Researcher: The target is a DUF5615 domain-containing protein, with this sequence: MKFLADEDLRRAIFDGVRRKLPNLDFIRVQDVGFRSFRDEIILQHAATAGRIVLSQDVSTMKVHAERRILTGKPMPGIVLIPDHLPVGRAIDDIVLIATVSREDEWVGRIQFLPL

The starting minibinder is: MSKEDIKEIKELLRKFKKVPGMTRSEVIRATLAVLAKKHKSSFTRVKEFKKAAEKLFPEMFGNSQ

Predicted structure:
């Protein structure tokens, strides 16, 4: 499983997941030169790289993801994380997804946390 | 959910609850990882197991740690 965090994902969530799964392929848009890119561009890059997108920009990112599905564009999985979800719960749910899922299950999937 | 599923969830919860230093969340996650692997479960099925495990844990162990 490969993940891409958008810029809005809290640092504590990113760090907590990496601490529990140190070998997970998990990058942030700001770490790979995509800082301040629009949601549509982030989704395009994630689709090309085969990455599941993690985002706390729930409403805007969801709209862009749904548009890609409706227009037949490639869409990876996306996990939408409400701002009010406790950091520990978000970490636990992301770790569960990463350890129990197959990649083929996530193509085109939009999943809200908590699970 | 079958009676056999519930029994298996309980057995795994008891097993992992005995491991020193595991939190409630860690016990449940370990239980779900074993079930998902053993049954080659879809993610939708794993979410059902998760809901059941979260309900069973306080029934079996009271308010946790």
């Amino acid at each position: 499983m490969k993940f891409l965090a958008d810029e809005d994902l809290r640092r504590a969530i990113f760090d907590g997941v990496r601490r529990k799964l140190p070998n997970l392929d998990f990058i942030r848009v700001q770490d790979v030169g995509f800082r301040s890119f629009r949601d549509e561009i982030i989704l395009q890059h994630a689709a090309t790289a085969g990455r599941i997108v993690l985002s706390q920009d729930v409403s805007t990112m969801k709209v862009h993801a749904e548009r890609r599905i409706l227009t037949g564009k490639p869409m990876p999985g996306i996990v939408l994380i409400p701002d009010h979800l406790p950091v520990g719960r978000a970490i636990d749910d992301i770790v569960l997804i990463a350890t129990v899922s197959r990649e083929d299950e996530w193509v085109g999937r939009i999943q809200f946390l908590p699970l | 959910m079958s009676k056999e599923d519930i029994k298996e969830i309980k057995e795994l919860l008891r097993k992992f609850k005995k491991v020193p230093g595991m939190t409630r969340s860690e016990v449940i996650r370990a239980t779900l990882a074993v079930l998902a692997k053993k049954h080659k479960s879809s993610f939708t099925r794993v979410k059902e197991f998760k809901k059941a495990a979260e309900k069973l844990f306080p029934e079996m162990f009271g308010n946790s740690q």

Modeller: All structures and binding effects here are inferred by computation, not measured.

Researcher: What happens on changing the binder's serine 25 to lysine?

Modeller: Ser25 hydrogen-bonds to the target's Asp92. The mutant is expected to be a weaker binder, so the start remains the working design. Lysine might seem a natural partner for aspartate, but no reliable pose emerges to explain the setback.

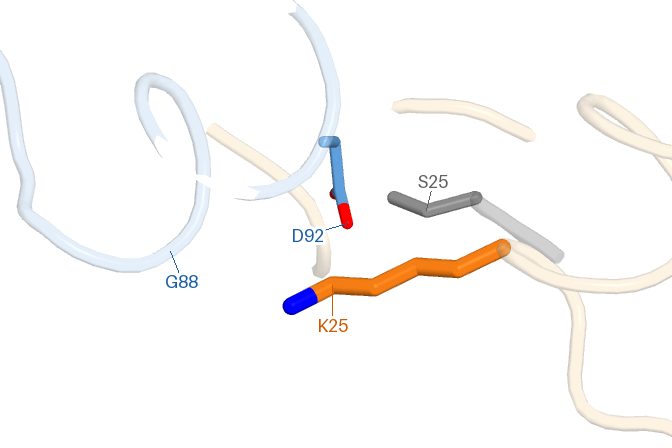
Serine 25 to lysine near target Asp92, with the old side chain gray, the new one orange and target residues blue. In every panel, a dashed line is a polar contact in that particular model; the discussion ignores those that don't recur across predictions.

Researcher: What about phenylalanine 43 to tyrosine?

Modeller: Phe43 lies against the target's Ile97, Val100, Trp106 and Leu115, with a backbone hydrogen bond to Glu105. The mutation is predicted to diminish binding greatly. The pose is uncertain, but this largely nonpolar site probably accommodates the added hydroxyl poorly.

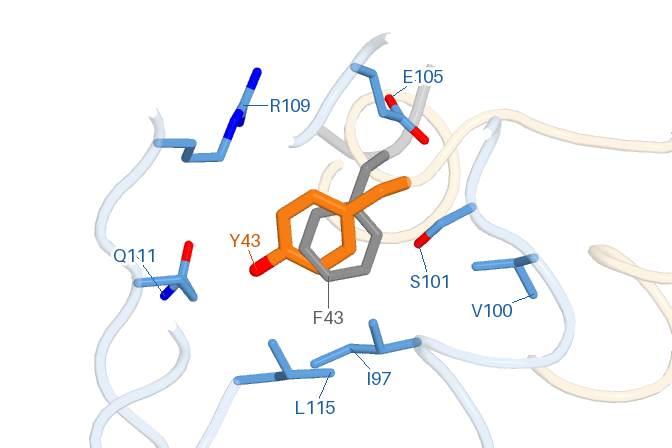
Phenylalanine 43 to tyrosine, with target Ile97, Val100 and Leu115.

Researcher: And lysine 50 to arginine?

Modeller: Lys50 touches the target's Leu96 and Leu115, hydrogen-bonds to the latter's backbone, and sits near the like-charged Arg89. This mutant is expected to be a weaker binder. It cannot be placed confidently, though arginine's broader tip may fit less easily.

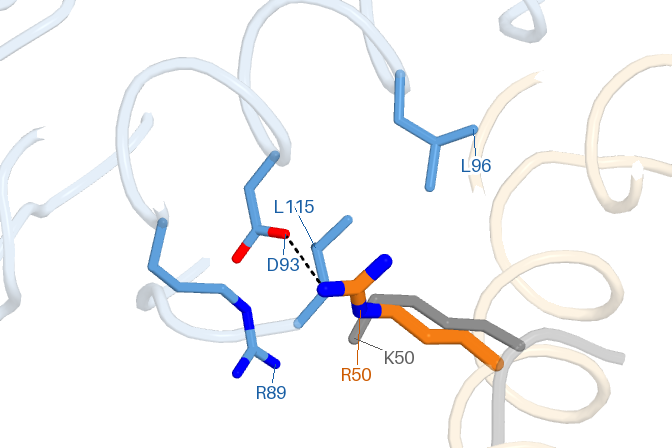
Lysine 50 to arginine, with target Arg89, Leu96 and Leu115.

Researcher: How does threonine 44 to aspartate fare?

Modeller: Thr44, on the binder's third helix, only grazes the target's Arg109. The change is predicted to boost binding greatly and enters the working design. Asp44 forms a salt bridge with Arg109, so charge pairing probably turns a marginal contact into a useful one.

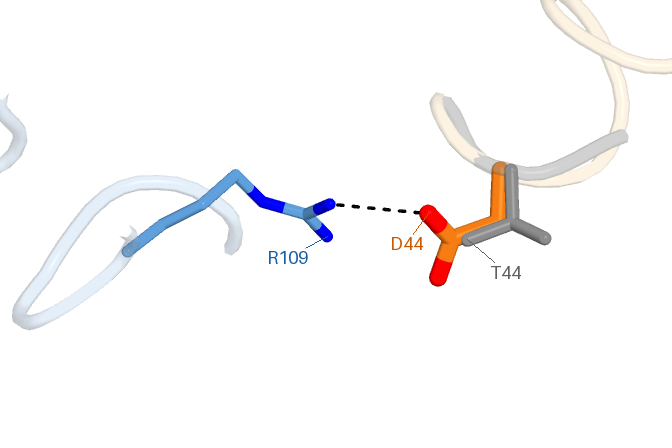
Threonine 44 to aspartate, beside target Arg109.

Researcher: Suppose leucine 32 to valine comes with lysine 47 to threonine?

Modeller: Leu32 rests on the target's Leu96, while Lys47 hydrogen-bonds to target Gln111 near Arg109. The pair is predicted to diminish binding. Val32 keeps its contact, but Thr47 loses the hydrogen bond and merely brushes target Leu115. That loss may matter, although this mutant alone cannot apportion blame.

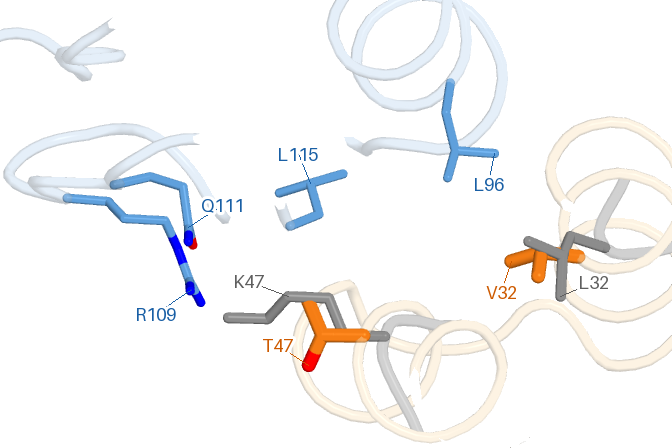
Leucine 32 to valine and lysine 47 to threonine, with target Leu96 and Gln111.

Researcher: What does aspartate 44 to phenylalanine do?

Modeller: Asp44 holds the salt bridge to the target's Arg109. The mutant is expected to be a much weaker binder, with no dependable pose. An uncharged ring cannot make that bridge, which supports charge pairing as the value of this position.

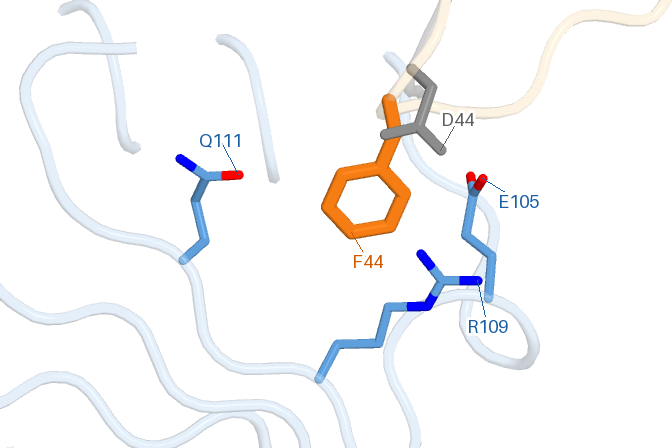
Aspartate 44 to phenylalanine, with target Glu105, Arg109 and Gln111.

Researcher: And serine 25 to lysine together with phenylalanine 43 to leucine?

Modeller: Ser25 bonds to the target's Asp92, and Phe43 covers the patch around target Trp106. Together they are predicted to diminish binding sharply. Lys25 makes a salt bridge with Asp92. Leu43 touches target Ser101, Trp106 and Arg109 but misses Ile97 and Leu115. Lost ring packing plausibly contributes, though Lys25 is also unfavorable alone.

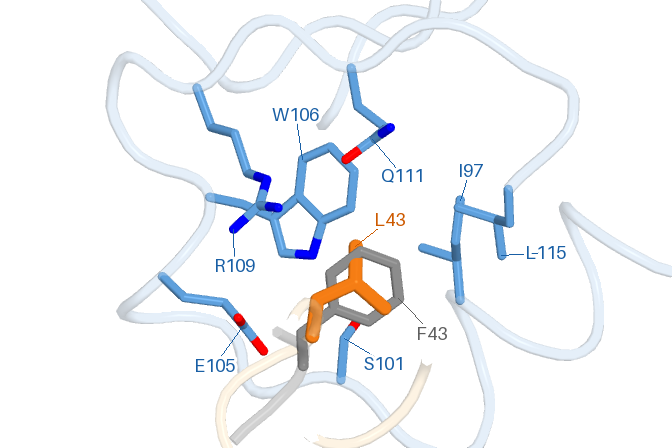
Phenylalanine 43 to leucine, with target Ile97, Trp106 and Leu115.

Researcher: What about leucine 32 to valine by itself?

Modeller: Leu32 meets the target's Leu96 from the binder's second helix. Predicted binding is about the same, and leucine stays. Valine still reaches Leu96, so the smaller hydrophobe apparently suffices. This points to Thr47 as the likely liability in the earlier pair.

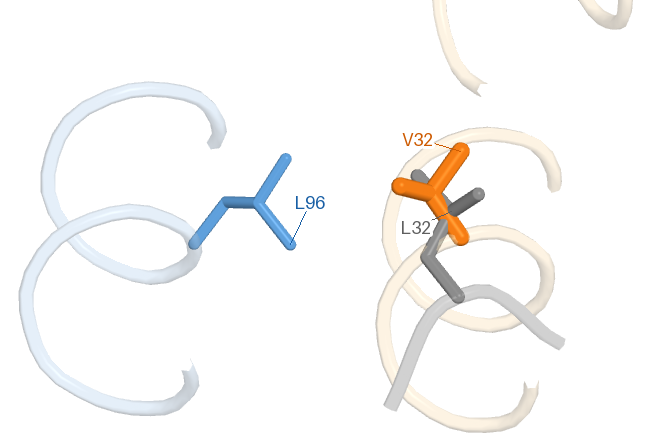
Leucine 32 to valine, beside target Leu96.

Researcher: How about serine 25 to tyrosine with glutamate 54 to aspartate?

Modeller: Ser25 bonds to the target's Asp92, while Glu54 has no consistent partner in the working design. Binding is expected to be essentially unchanged, and neither mutation is kept. Tyr25 leans on target Arg89 and Asp92, perhaps offsetting the lost hydrogen bond, while Asp54 remains unengaged.

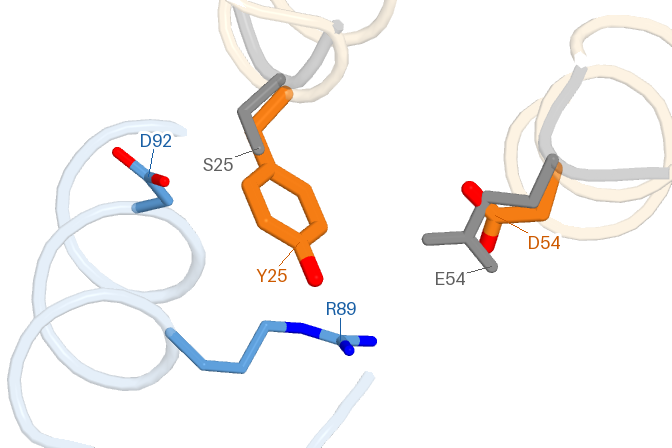
Serine 25 to tyrosine and glutamate 54 to aspartate, with target Arg89 and Asp92.

Researcher: What follows from serine 41 to glutamate plus serine 42 to valine?

Modeller: Both loop serines lightly touch the target's Arg102, and Ser42 also skims target Glu105. The mutant is expected to be a far weaker binder. Without a trustworthy pose, the contacts offer no explanation, and neither mutation can be singled out.

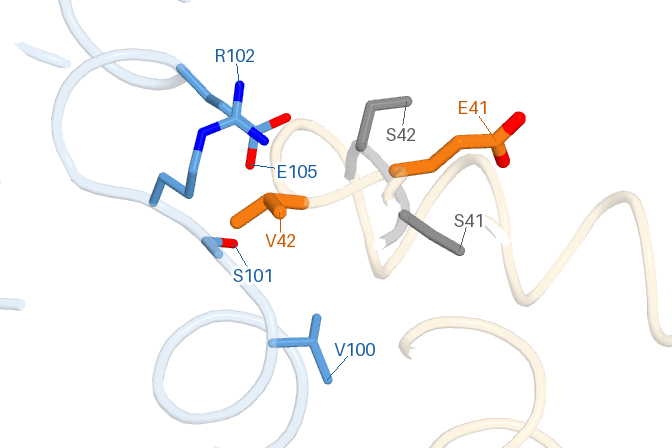
Serine 41 to glutamate and serine 42 to valine, laid onto the earlier design's pose near target Arg102 and Glu105.

Researcher: And phenylalanine 43 to tyrosine with valine 46 to methionine?

Modeller: Phe43 occupies the nonpolar patch, and Val46 adjoins it at the target's Val100. A large drop in binding is predicted, and the placement is unresolved. That agrees with Tyr43 alone, leaving methionine's own effect unknown.

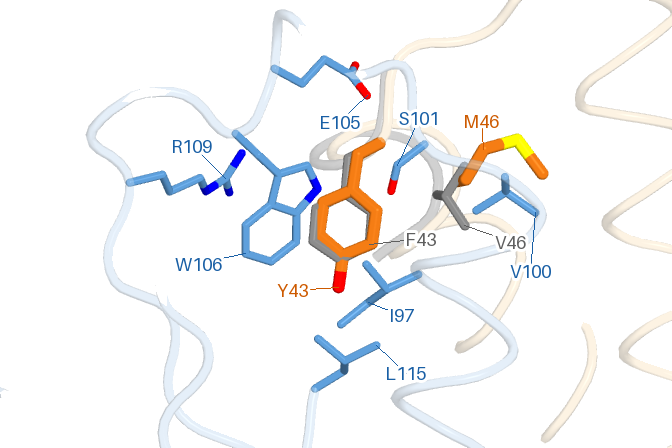
Phenylalanine 43 to tyrosine and valine 46 to methionine, with target Ile97, Val100 and Trp106.

Researcher: What about serine 25 to glycine with serine 41 to methionine?

Modeller: Ser25 has its hydrogen bond to the target's Asp92, and Ser41 grazes target Arg102. This mutant is expected to be a stronger binder and becomes the working design. Both new residues scarcely touch those partners, so local contacts do not explain it. Elsewhere, binder Glu26 gains a salt bridge to target Lys20, but that also appears in mutants that bring no improvement.

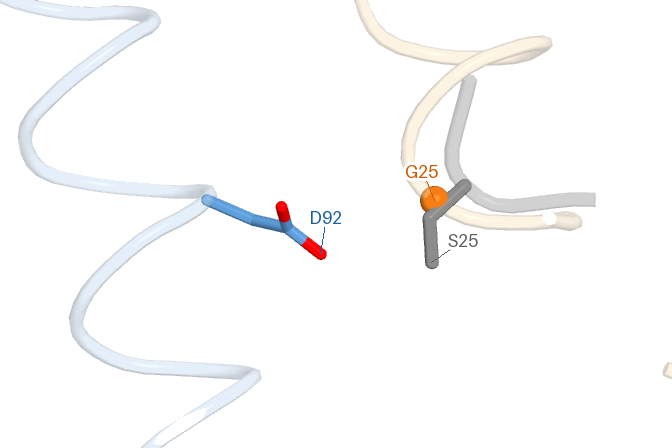
Serine 25 to glycine, beside target Asp92.

Researcher: How do arginine 29 to leucine and alanine 33 to isoleucine fare together?

Modeller: Arg29 forms a salt bridge with the target's Asp92 and touches Val95 and Leu96, but lies near its positive Lys20. Ala33 hardly reaches target Thr99 and Val100. The pair is predicted to boost binding and is carried forward. Leu29 nestles against Asp92, Val95 and Leu96, and Ile33 against Thr99. Relieved repulsion and fuller packing may outweigh the lost bridge, though the contributions cannot be separated.

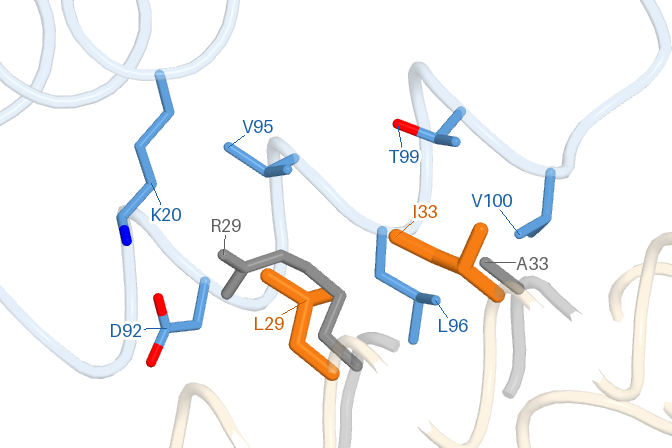
Arginine 29 to leucine and alanine 33 to isoleucine, with target Lys20, Val95, Leu96 and Thr99.

Researcher: And phenylalanine 43 to valine?

Modeller: Phe43 now contacts the target's Ile97, Trp106 and Leu115. Valine is predicted to diminish binding. It keeps the backbone hydrogen bond to target Glu105 and touches Trp106 and Arg109, but seems too short to reach Ile97 and Leu115.

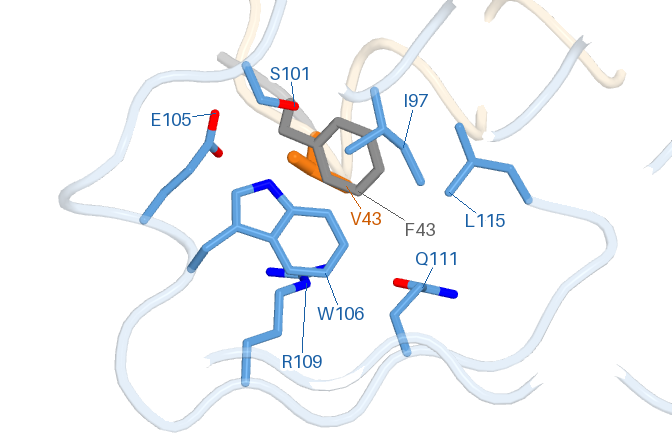
Phenylalanine 43 to valine, with target Ile97, Glu105, Trp106 and Leu115.

Researcher: What does lysine 50 to tryptophan do?

Modeller: In the working design, Lys50 forms a salt bridge with the target's Asp93 and still engages Leu115. The mutant is expected to be a much weaker binder. Trp50 hydrogen-bonds to Asp93 and touches target Leu96 and Leu115, while binder Leu32 loses its hold on Leu96. The bulky ring may disturb neighboring packing.

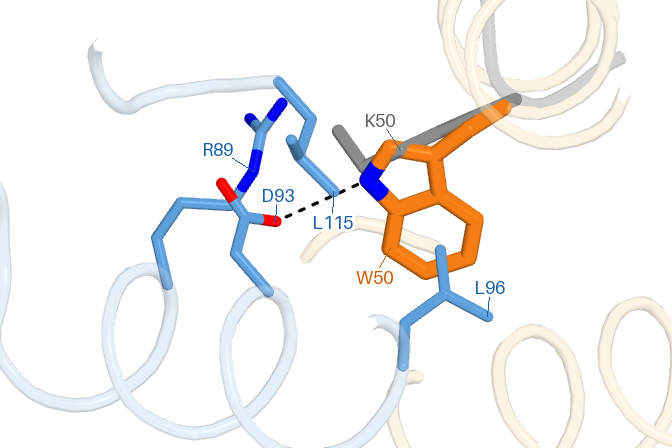
Lysine 50 to tryptophan, with target Asp93, Leu96 and Leu115.

Researcher: And lysine 50 to leucine?

Modeller: Lys50 again starts with its bonds to the target's Asp93 and Leu115, close to Arg89. Predicted binding hardly changes, so lysine stays. Leu50 retains only the packing against Leu115. Removing repulsion from Arg89 may offset the lost polar bonds, and size seems to matter more here than charge.

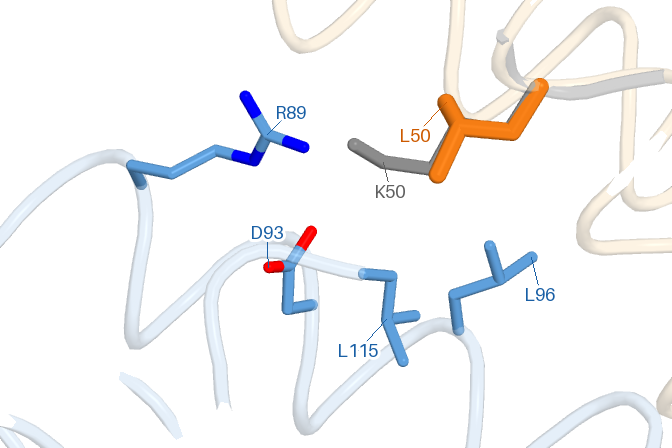
Lysine 50 to leucine, with target Arg89, Asp93 and Leu115.

Researcher: What about leucine 32 to phenylalanine with valine 46 to glutamine?

Modeller: Both touch the target's Leu96, and Val46 also meets target Val100. The combination is predicted to diminish binding severely, and no clear pose results. A larger ring might crowd this surface, or a polar amide might suit it poorly.

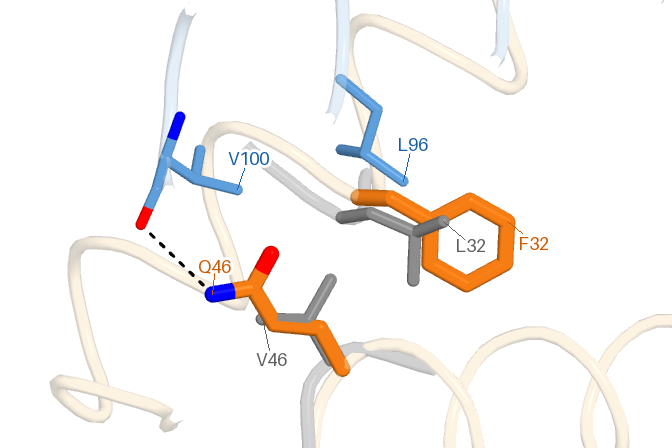
Leucine 32 to phenylalanine and valine 46 to glutamine, with target Leu96 and Val100.

Researcher: Which design ranks highest overall?

Modeller: The one carrying Gly25, Leu29, Ile33, Met41 and Asp44. It is expected to be a much stronger binder than the start, and its interface is confidently modelled. Its sequence is: MSKEDIKEIKELLRKFKKVPGMTRGEVILATLIVLAKKHKMSFDRVKEFKKAAEKLFPEMFGNSQ

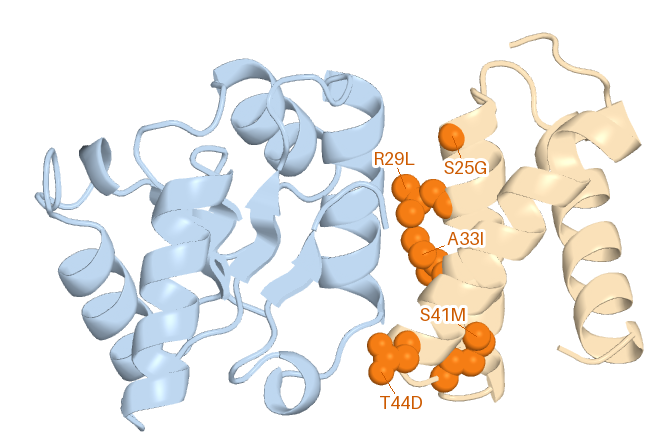
The final complex, with the target pale blue, the binder pale orange and side chains that differ from the start as orange spheres.

Researcher: What does this target want from a binder?

Modeller: The predictions favor a nonpolar center with matched charges around it. Binder position 43 prefers phenylalanine, which spans the target's Ile97, Trp106 and Leu115. The binder's aliphatic Leu29, Leu32, Ile33, Ala36 and Val46 cover the target helix from Val95 to Val100, with valine also tolerated at 32.

The clearest predicted gain comes from aspartate at binder position 44, opposite target Arg109. Binder Lys47 appears worth keeping for its hydrogen bond to target Gln111, while binder Glu26 and Glu54 pair with target Lys20 and Arg89, respectively, in the final model. Position 50 accepts lysine or leucine.

On the binder, the predictions disfavor tyrosine or smaller aliphatic residues at 43, phenylalanine at 44, arginine or tryptophan at 50, and lysine at 25. They also argue against combining Glu41 with Val42, or Phe32 with Gln46.